# Designing a minibinder against a Capnocytophaga TerB family protein

The target is a TerB family tellurite resistance protein from Capnocytophaga.

Target sequence: MMTDRKQLLLDLILLRGKTQDIKKELSKYSWDSVSPIVKIDTQSMIFVLTKYIKGEISTDELEEWANLVECRDDIEIPSLIQEFIFELANPEINGDITKKKVNDYVKALECENI

Starting binder sequence: SEELIRRAEEIASEEDKAEAKAQMKELELEVFLSLYRAAVGSSSSIEGLSPSEVLARASPEVIQQYRKEFKPLKRIIRNN

Here is the predicted structure of the unmutated complex.
Amino acid sequence: MMTDRKQLLLDLILLRGKTQDIKKELSKYSWDSVSPIVKIDTQSMIFVLTKYIKGEISTDELEEWANLVECRDDIEIPSLIQEFIFELANPEINGDITKKKVNDYVKALECENI
Amino acid sequence: SEELIRRAEEIASEEDKAEAKAQMKELELEVFLSLYRAAVGSSSSIEGLSPSEVLARASPEVIQQYRKEFKPLKRIIRNN
């Protein structure tokens, strides 16, 4: 059961499958855990953003992905990634999602401070 | 609040996905603007500003409070 939950969260983070299918499977589990089970890192974020840039997922799918990740407390989200997820999840506040905006996110993540 | 929870539950039961999404976005904006107004006080501070202009002026504390307050509502809406 624990292995199934972790694998589903990794599939969500990397968007390995349709968000609706992953969401249905995750509905068996709580939104929360005592401590995060997985972490979204720079490379995982870039992987998903690149799917959007290549046209493999739509604007609506990227927004949905960001909302699903944002809603969970069992995924650890670093500060910079959290800012970008907030912006992608809330375009009514932050403006429309565009390829330019997403490319800027990728550049920022590739130039992450040391 | 009880009213915000009721609205989230109505959105969650909405069969038209485009309508549900539009209602969710309206609710998000209402909650965000309410918290911004509470933080800055006078209504004159947001008159004539677009949501993106309000966001640019919102403190990190207002943004964090919005995320904290709206997450339970998103969970209700997306649990369907």

Every structure here is computed, and every effect comes from comparing predicted interfaces rather than from measurement.

## 1. Binder positions 67 and 78

Provided R to G at position 67 and R to T at position 78 are present, the binder's hold is predicted to loosen relative to the starting design. Both arginines sit on helix 4: R67 hydrogen-bonds to target Q82 and lies against target F86, while R78 forms a salt bridge with target E64 and hydrogen-bonds to target K23 and N67. The variant cannot be placed reliably on the target, and neither mutation can be singled out.

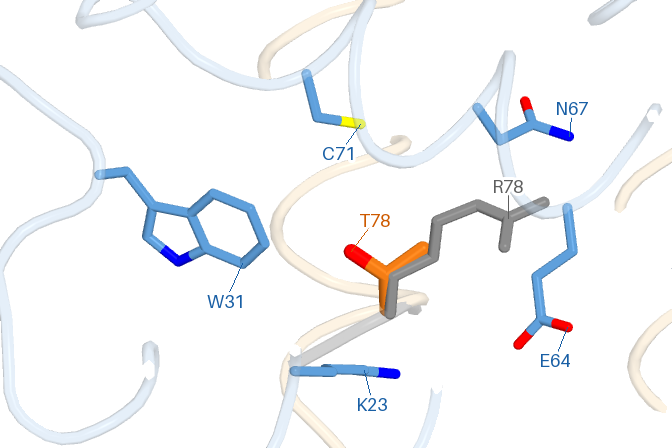
R to T at position 78 near target K23, E64 and N67, with the old side chain gray, the new one orange and target residues blue. Throughout, dashed lines are the polar contacts of just the one model drawn; some don't hold up in repeat predictions, and the text doesn't count them.

## 2. Binder positions 64 and 67

For the binder in complex with the target, Q to T at position 64 with R to D at position 67 is predicted to reduce affinity. Q64, on helix 4, has no lasting partner, so suspicion falls on position 67, where a short, acidic aspartate may not reach target Q82 and F86. The modelled placement is too uncertain to confirm this, and the starting design stays.

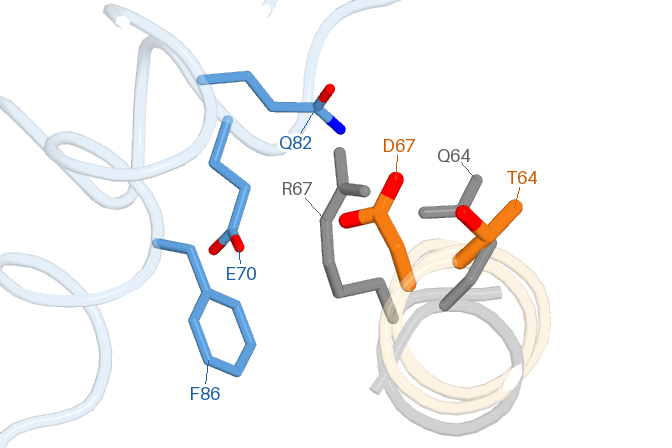
R to D at position 67 and Q to T at position 64, with target E70, Q82 and F86.

## 3. Binder positions 25 and 78

Set K to T at position 25 and R to L at position 78 against the starting design, and the predicted advantage goes to the variant. On helix 2, T25 gives up a salt bridge to target E63 but still touches target E92. L78 loses the polar links to target E64 and N67, keeps its backbone hydrogen bond to target K23, and packs against target N67 and C71. Nonpolar packing may outweigh the lost charge pairs, though neither mutation is tested alone. Both are carried forward.

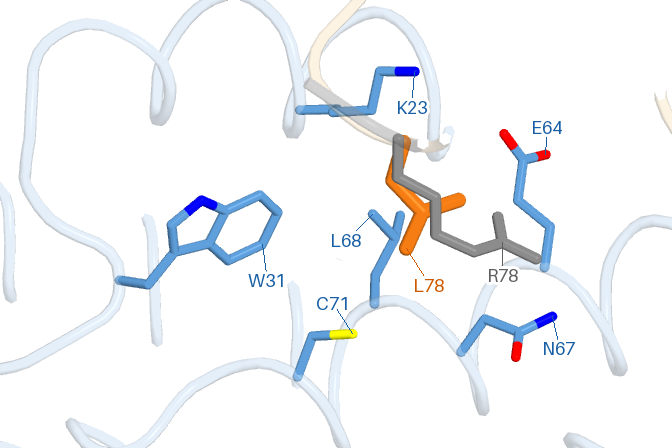
R to L at position 78, with target K23, E64, N67 and C71.

## 4. Binder position 24

Swapped into the best design so far, M to Q at position 24 leaves predicted binding about the same. M24, on helix 2, only grazes target N67, and glutamine finds no steady partner. There appears to be little to lose at this edge of the interface, and methionine stays.

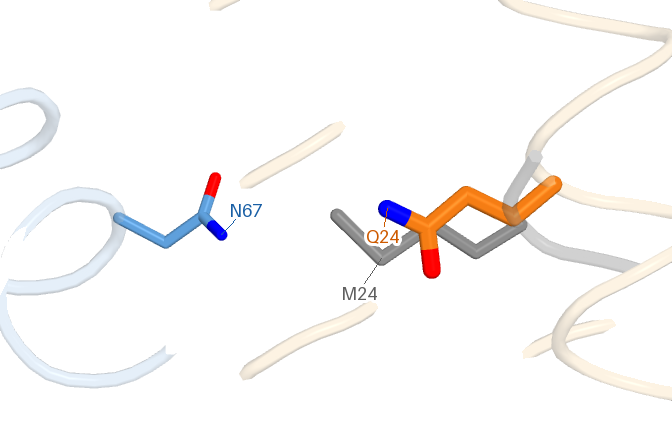
M to Q at position 24, with target N67.

## 5. Binder positions 74 and 75

With K to T at position 74 and R to F at position 75 present, the binder's hold is expected to loosen greatly. On helix 4, K74 pairs with target E70 and hydrogen-bonds to target N67, while R75 pairs with target D32 and D73. Both replacements are uncharged, which probably leaves this acidic patch without its partners. No dependable bound arrangement emerges, and the variant is dropped.

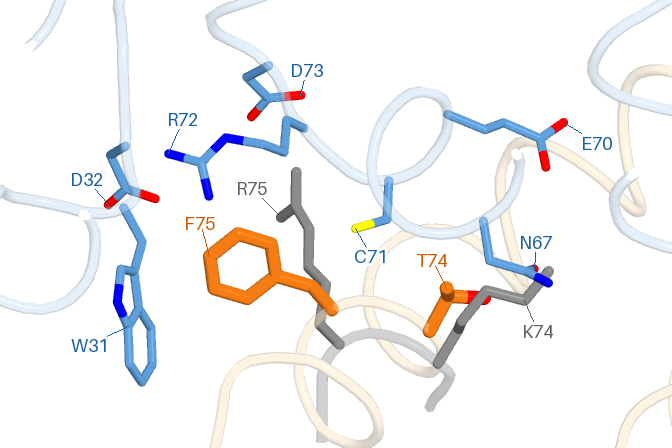
R to F at position 75 and K to T at position 74, with target D32, N67, E70 and D73.

## 6. Binder positions 66 and 74

In the modelled complex, Y to M at position 66 with K to Q at position 74 is a strongly affinity-reducing change. The ring of Y66, on helix 4, rests on target F86 and I93. Methionine lacks that flat surface, and glutamine cannot replace the salt bridge from K74 to target E70. Either loss could matter, but the variant's position on the target is unresolved. Neither mutation is kept.

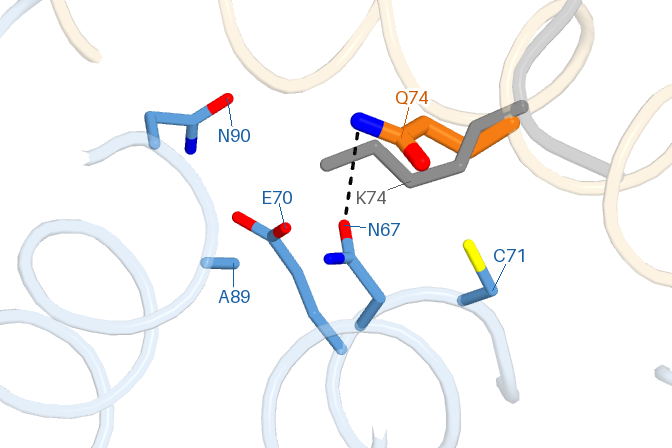
K to Q at position 74, with target N67, E70 and C71.

## 7. Binder positions 63 and 75

When I to T at position 63 and R to P at position 75 face the best design so far, that design has a large advantage in predicted binding. I63, on helix 4, makes a hydrophobic contact with target F86, for which threonine is a smaller, more polar substitute. Proline removes the charge of R75 and, lacking a backbone amide hydrogen, may distort the helix. Without a trustworthy placement, these reasons remain inferences.

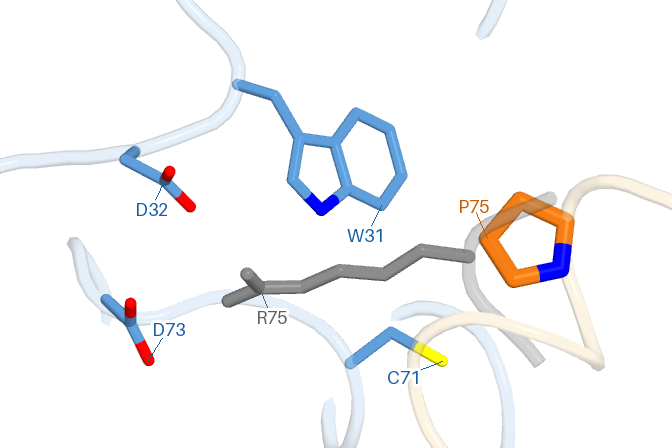
R to P at position 75, with target W31, D32, C71 and D73.

## 8. Binder position 75

Introduced alone into the best design so far, R to H at position 75 impairs predicted binding. Histidine still packs against target W31 and C71, but loses the salt bridges to target D32 and D73 and the hydrogen bond to the backbone of target C71. New contacts from binder K71 to target R72 and D73 do not make up the difference. Arginine stays, and its charge and reach seem to matter beyond its packing.

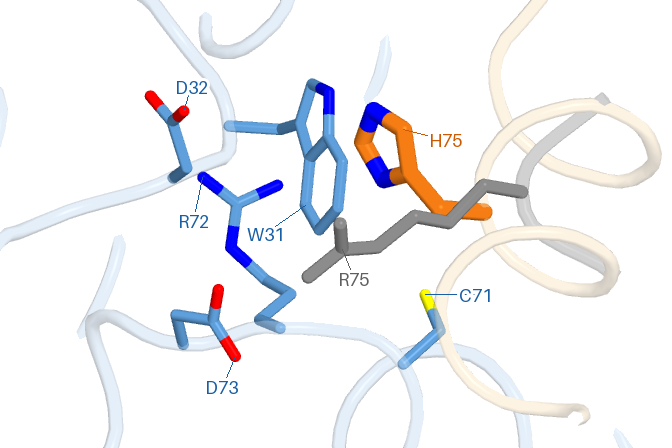
R to H at position 75, with target W31, D32, C71, R72 and D73.

## 9. Binder positions 21 and 32

Provided K to I at position 21 and F to M at position 32 are present, the predicted hold loosens sharply. On helix 2, K21 pairs with target D60 and E63, and F32 leans on target I93. Isoleucine offers the acids no charge, and methionine may cover the hydrophobic spot less well than a ring. The variant has no clear docking position and is set aside.

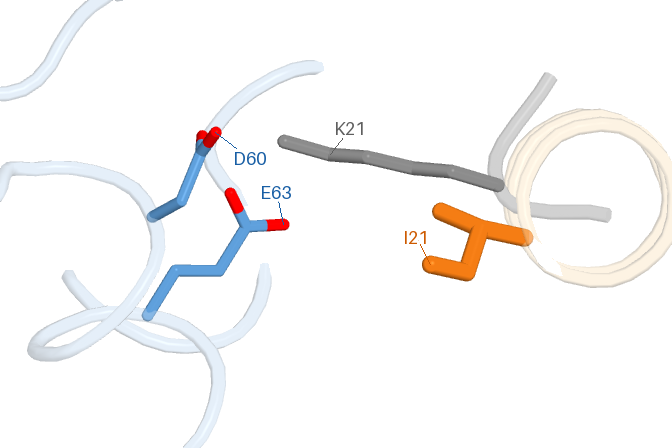
K to I at position 21, with target D60 and E63.

## 10. Binder positions 67 and 78

For the bound binder, R to M at position 67 with L to Q at position 78 lowers computed affinity by a wide margin. M67 still lies against target Q82 and F86. Q78 keeps the backbone hydrogen bond to target K23, which needs no particular side chain, but loses leucine's packing on target N67 and C71. That loss may explain the outcome, although the missing charge at position 67 could contribute. Neither mutation is adopted.

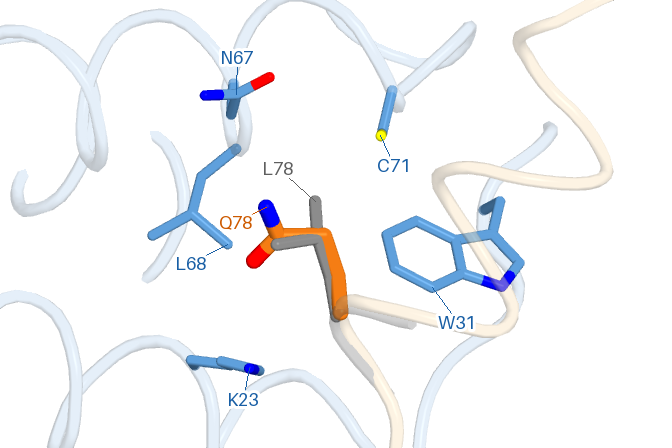
L to Q at position 78, with target K23, N67 and C71.

## 11. Binder position 67

R to H at position 67 versus the best design so far: predicted binding favors the existing design. Histidine stays on target F86 and gains a hydrogen bond and packing with target E70, but no longer touches target Q82. The longer arginine seems to fit this surface better, so a new hydrogen bond is not necessarily a net gain.

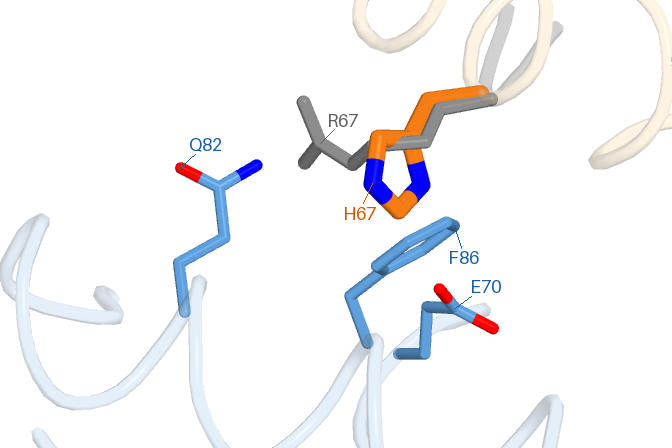
R to H at position 67, with target E70, Q82 and F86.

## 12. Binder position 79

Placed in the best design so far, N to I at position 79 weakens modelled binding. At the end of helix 4, N79 only brushes target W31, and isoleucine makes similarly faint contact with target K23 and W31. The contacts do not explain the decline. Asparagine stays.

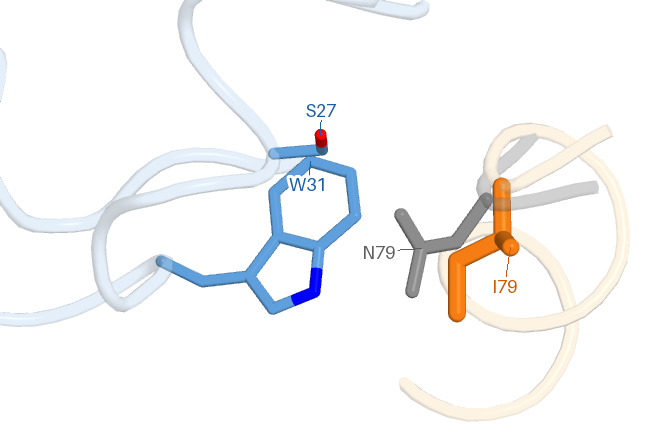
N to I at position 79, with target S27 and W31.

## 13. Binder position 28

With E to S at position 28 present, the binder's hold is predicted to tighten. E28, on helix 2, only skims target A89 and N90, and in the starting complex it lies near the like-charged target E92. Serine packs against that glutamate and hydrogen-bonds to it, while binder Y66 gains a hydrogen bond to target N90. A small neutral donor plausibly turns repulsion into attraction. S28 is carried forward with T25 and L78.

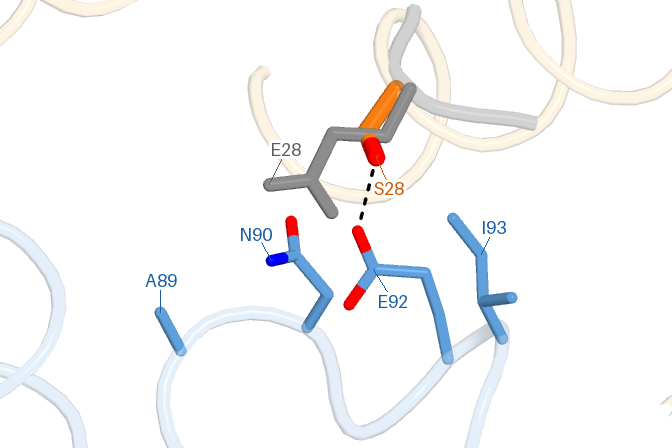
E to S at position 28, with target A89, N90 and E92.

## 14. Binder positions 17 and 32

In complex with the target, the variant with K to G at position 17 and F to E at position 32 has much lower predicted affinity. On helix 2, G17 loses only a marginal contact with target Q20, though glycine can destabilize a helix. E32 still meets target I93, but sets a charge against a hydrophobic side chain, probably a poor match. Binder K74 gains a hydrogen bond to the backbone of target A89, yet the variant is not kept.

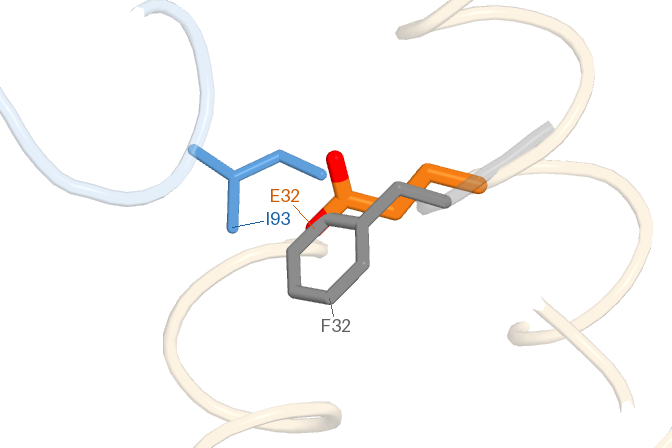
F to E at position 32, with target I93.

## 15. Binder positions 54 and 74

Compare V to W at position 54 plus K to T at position 74 with the best design so far, and the variant trails far behind in predicted binding. V54, on helix 3, has no regular target contact, whereas K74 engages target N67, E70, C71 and N90. The new complex is uncertain and the bulky tryptophan may play a part, but the result matches the earlier variants that lack this lysine.

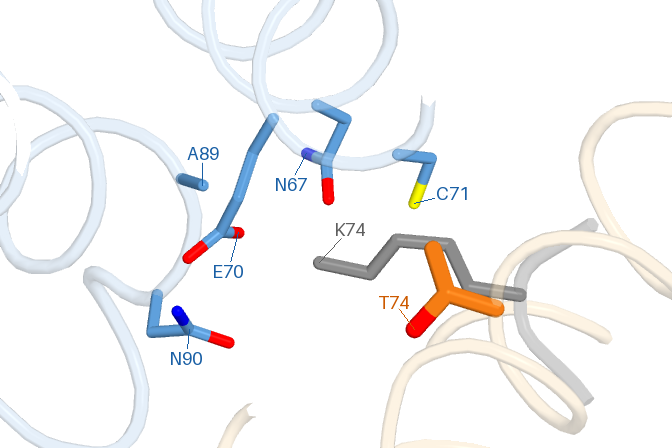
K to T at position 74, with target N67, E70, C71 and N90.

## 16. Binder positions 17 and 75

Swapped into the best design so far, K to H at position 17 and R to L at position 75 severely impair predicted binding. H17 has no stable partner. L75 preserves packing on target W31 and C71 but none of arginine's polar links, and binder L78 loses contact with target L68. As with histidine at position 75, packing alone appears insufficient. Both mutations are discarded.

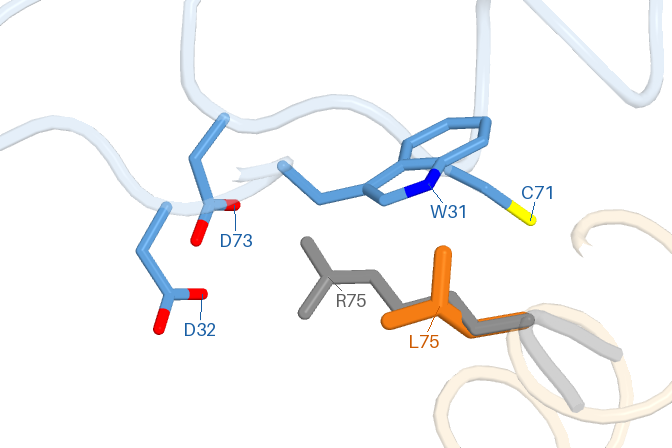
R to L at position 75, with target W31, D32, C71 and D73.

## 17. Binder position 21

Provided K to N at position 21 is present, the hold on the target is expected to loosen. The salt bridges to target D60 and E63 disappear, and the shorter, neutral asparagine scarcely reaches the latter. This single mutation suggests that a long, positive side chain is useful here in its own right, and lysine stays.

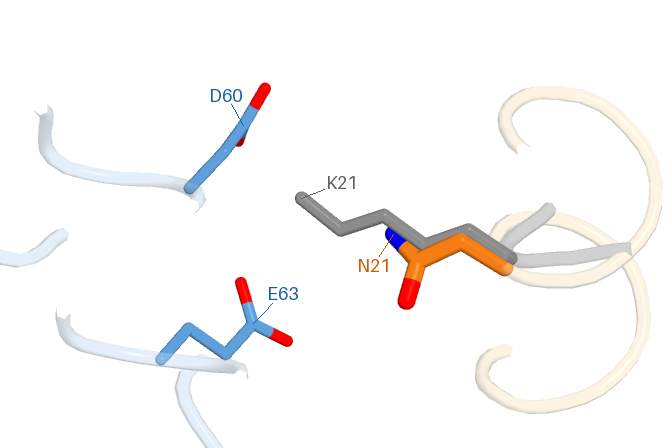
K to N at position 21, with target D60 and E63.

## 18. Binder positions 29 and 52

For the binder in complex with the target, L to V at position 29 with S to P at position 52 is predicted to enhance affinity. On helix 2, V29 settles against target E92, which leucine hardly touches. On helix 3, P52 packs against target I93 and N94, where serine has no consistent contact. Binder K74 gains a hydrogen bond to the backbone of target A89, while binder L78 leaves target C71. A closer fit around the target's loop is a likely reason, with the credit undivided. Both mutations are carried forward.

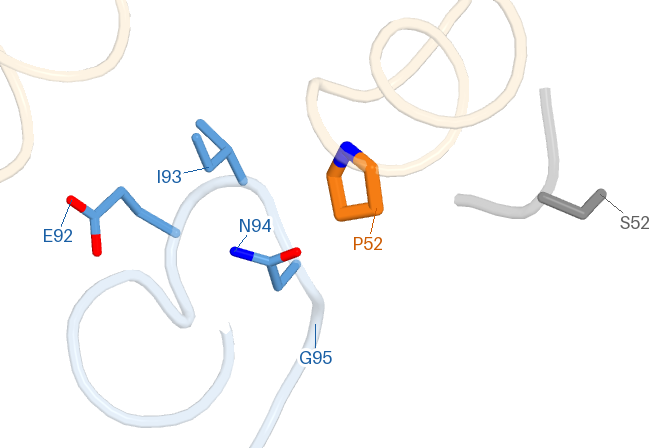
S to P at position 52, with the old binder laid onto the new pose beside target E92, I93, N94 and G95.

## 19. Binder positions 67 and 80

R to S at position 67 with N to Q at position 80, versus the best design so far: the predicted advantage lies with the existing design. Serine loses the hydrogen bond to target Q82 and most of the contact with target F86. At the binder's tail, Q80 loses asparagine's hydrogen bond to target K23, and binder K74 also lets go of the backbone of target A89. Any of these losses could contribute.

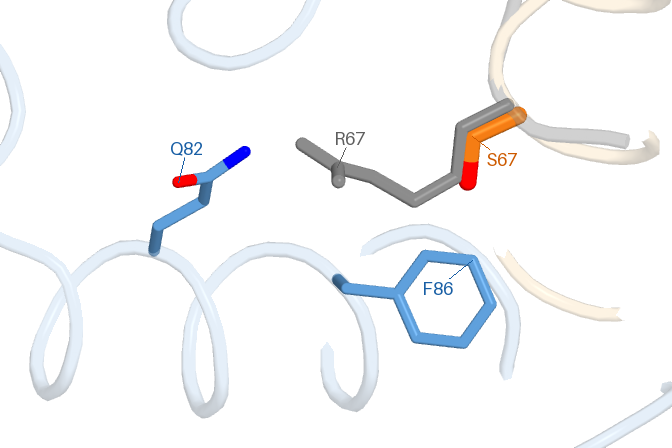
R to S at position 67, with target Q82 and F86.

## What this target wants from a binder

The best design overall is variant 18, which carries T25, S28, V29, P52 and L78. Its interface is modelled with confidence, and its predicted binding is far better than that of the starting design.

Final binder sequence: SEELIRRAEEIASEEDKAEAKAQMTELSVEVFLSLYRAAVGSSSSIEGLSPPEVLARASPEVIQQYRKEFKPLKRIILNN

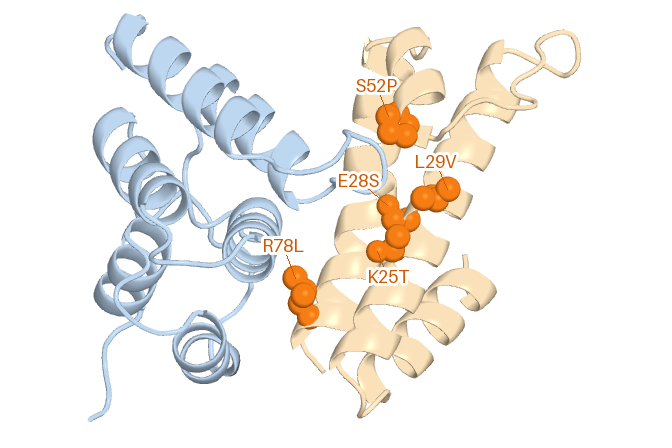
The whole final complex, with the target pale blue, the binder pale orange and the side chains that differ from the start as orange spheres.

The predictions favor long, positive side chains facing the target's acids: binder K21 at target E63, binder K74 at target E70, and binder R75 at target D32 and D73. They also favor arginine at binder position 67, across target Q82 and F86. Single mutations support positions 21, 67 and 75, while the case for position 74 rests on paired ones.

Around the target loop from E92 to N94, the predictions favor uncharged side chains that fit closely. Binder T25, S28 and V29 meet target E92, with serine supplying a hydrogen bond. Binder F32, P52, L55 and Y66 cover target I93, and binder I63 and Y66 cover target F86. At binder position 78, the favored design has leucine against target W31, N67 and L68, so not every salt bridge needs preserving.

The predictions argue against shortening or neutralizing the key basic residues, and against placing an acid beside target E92. With less certainty, since the mutations come in pairs, they also disfavor a charge against target I93, threonine or glutamine at binder position 78, and glycine or proline within helices 2 and 4.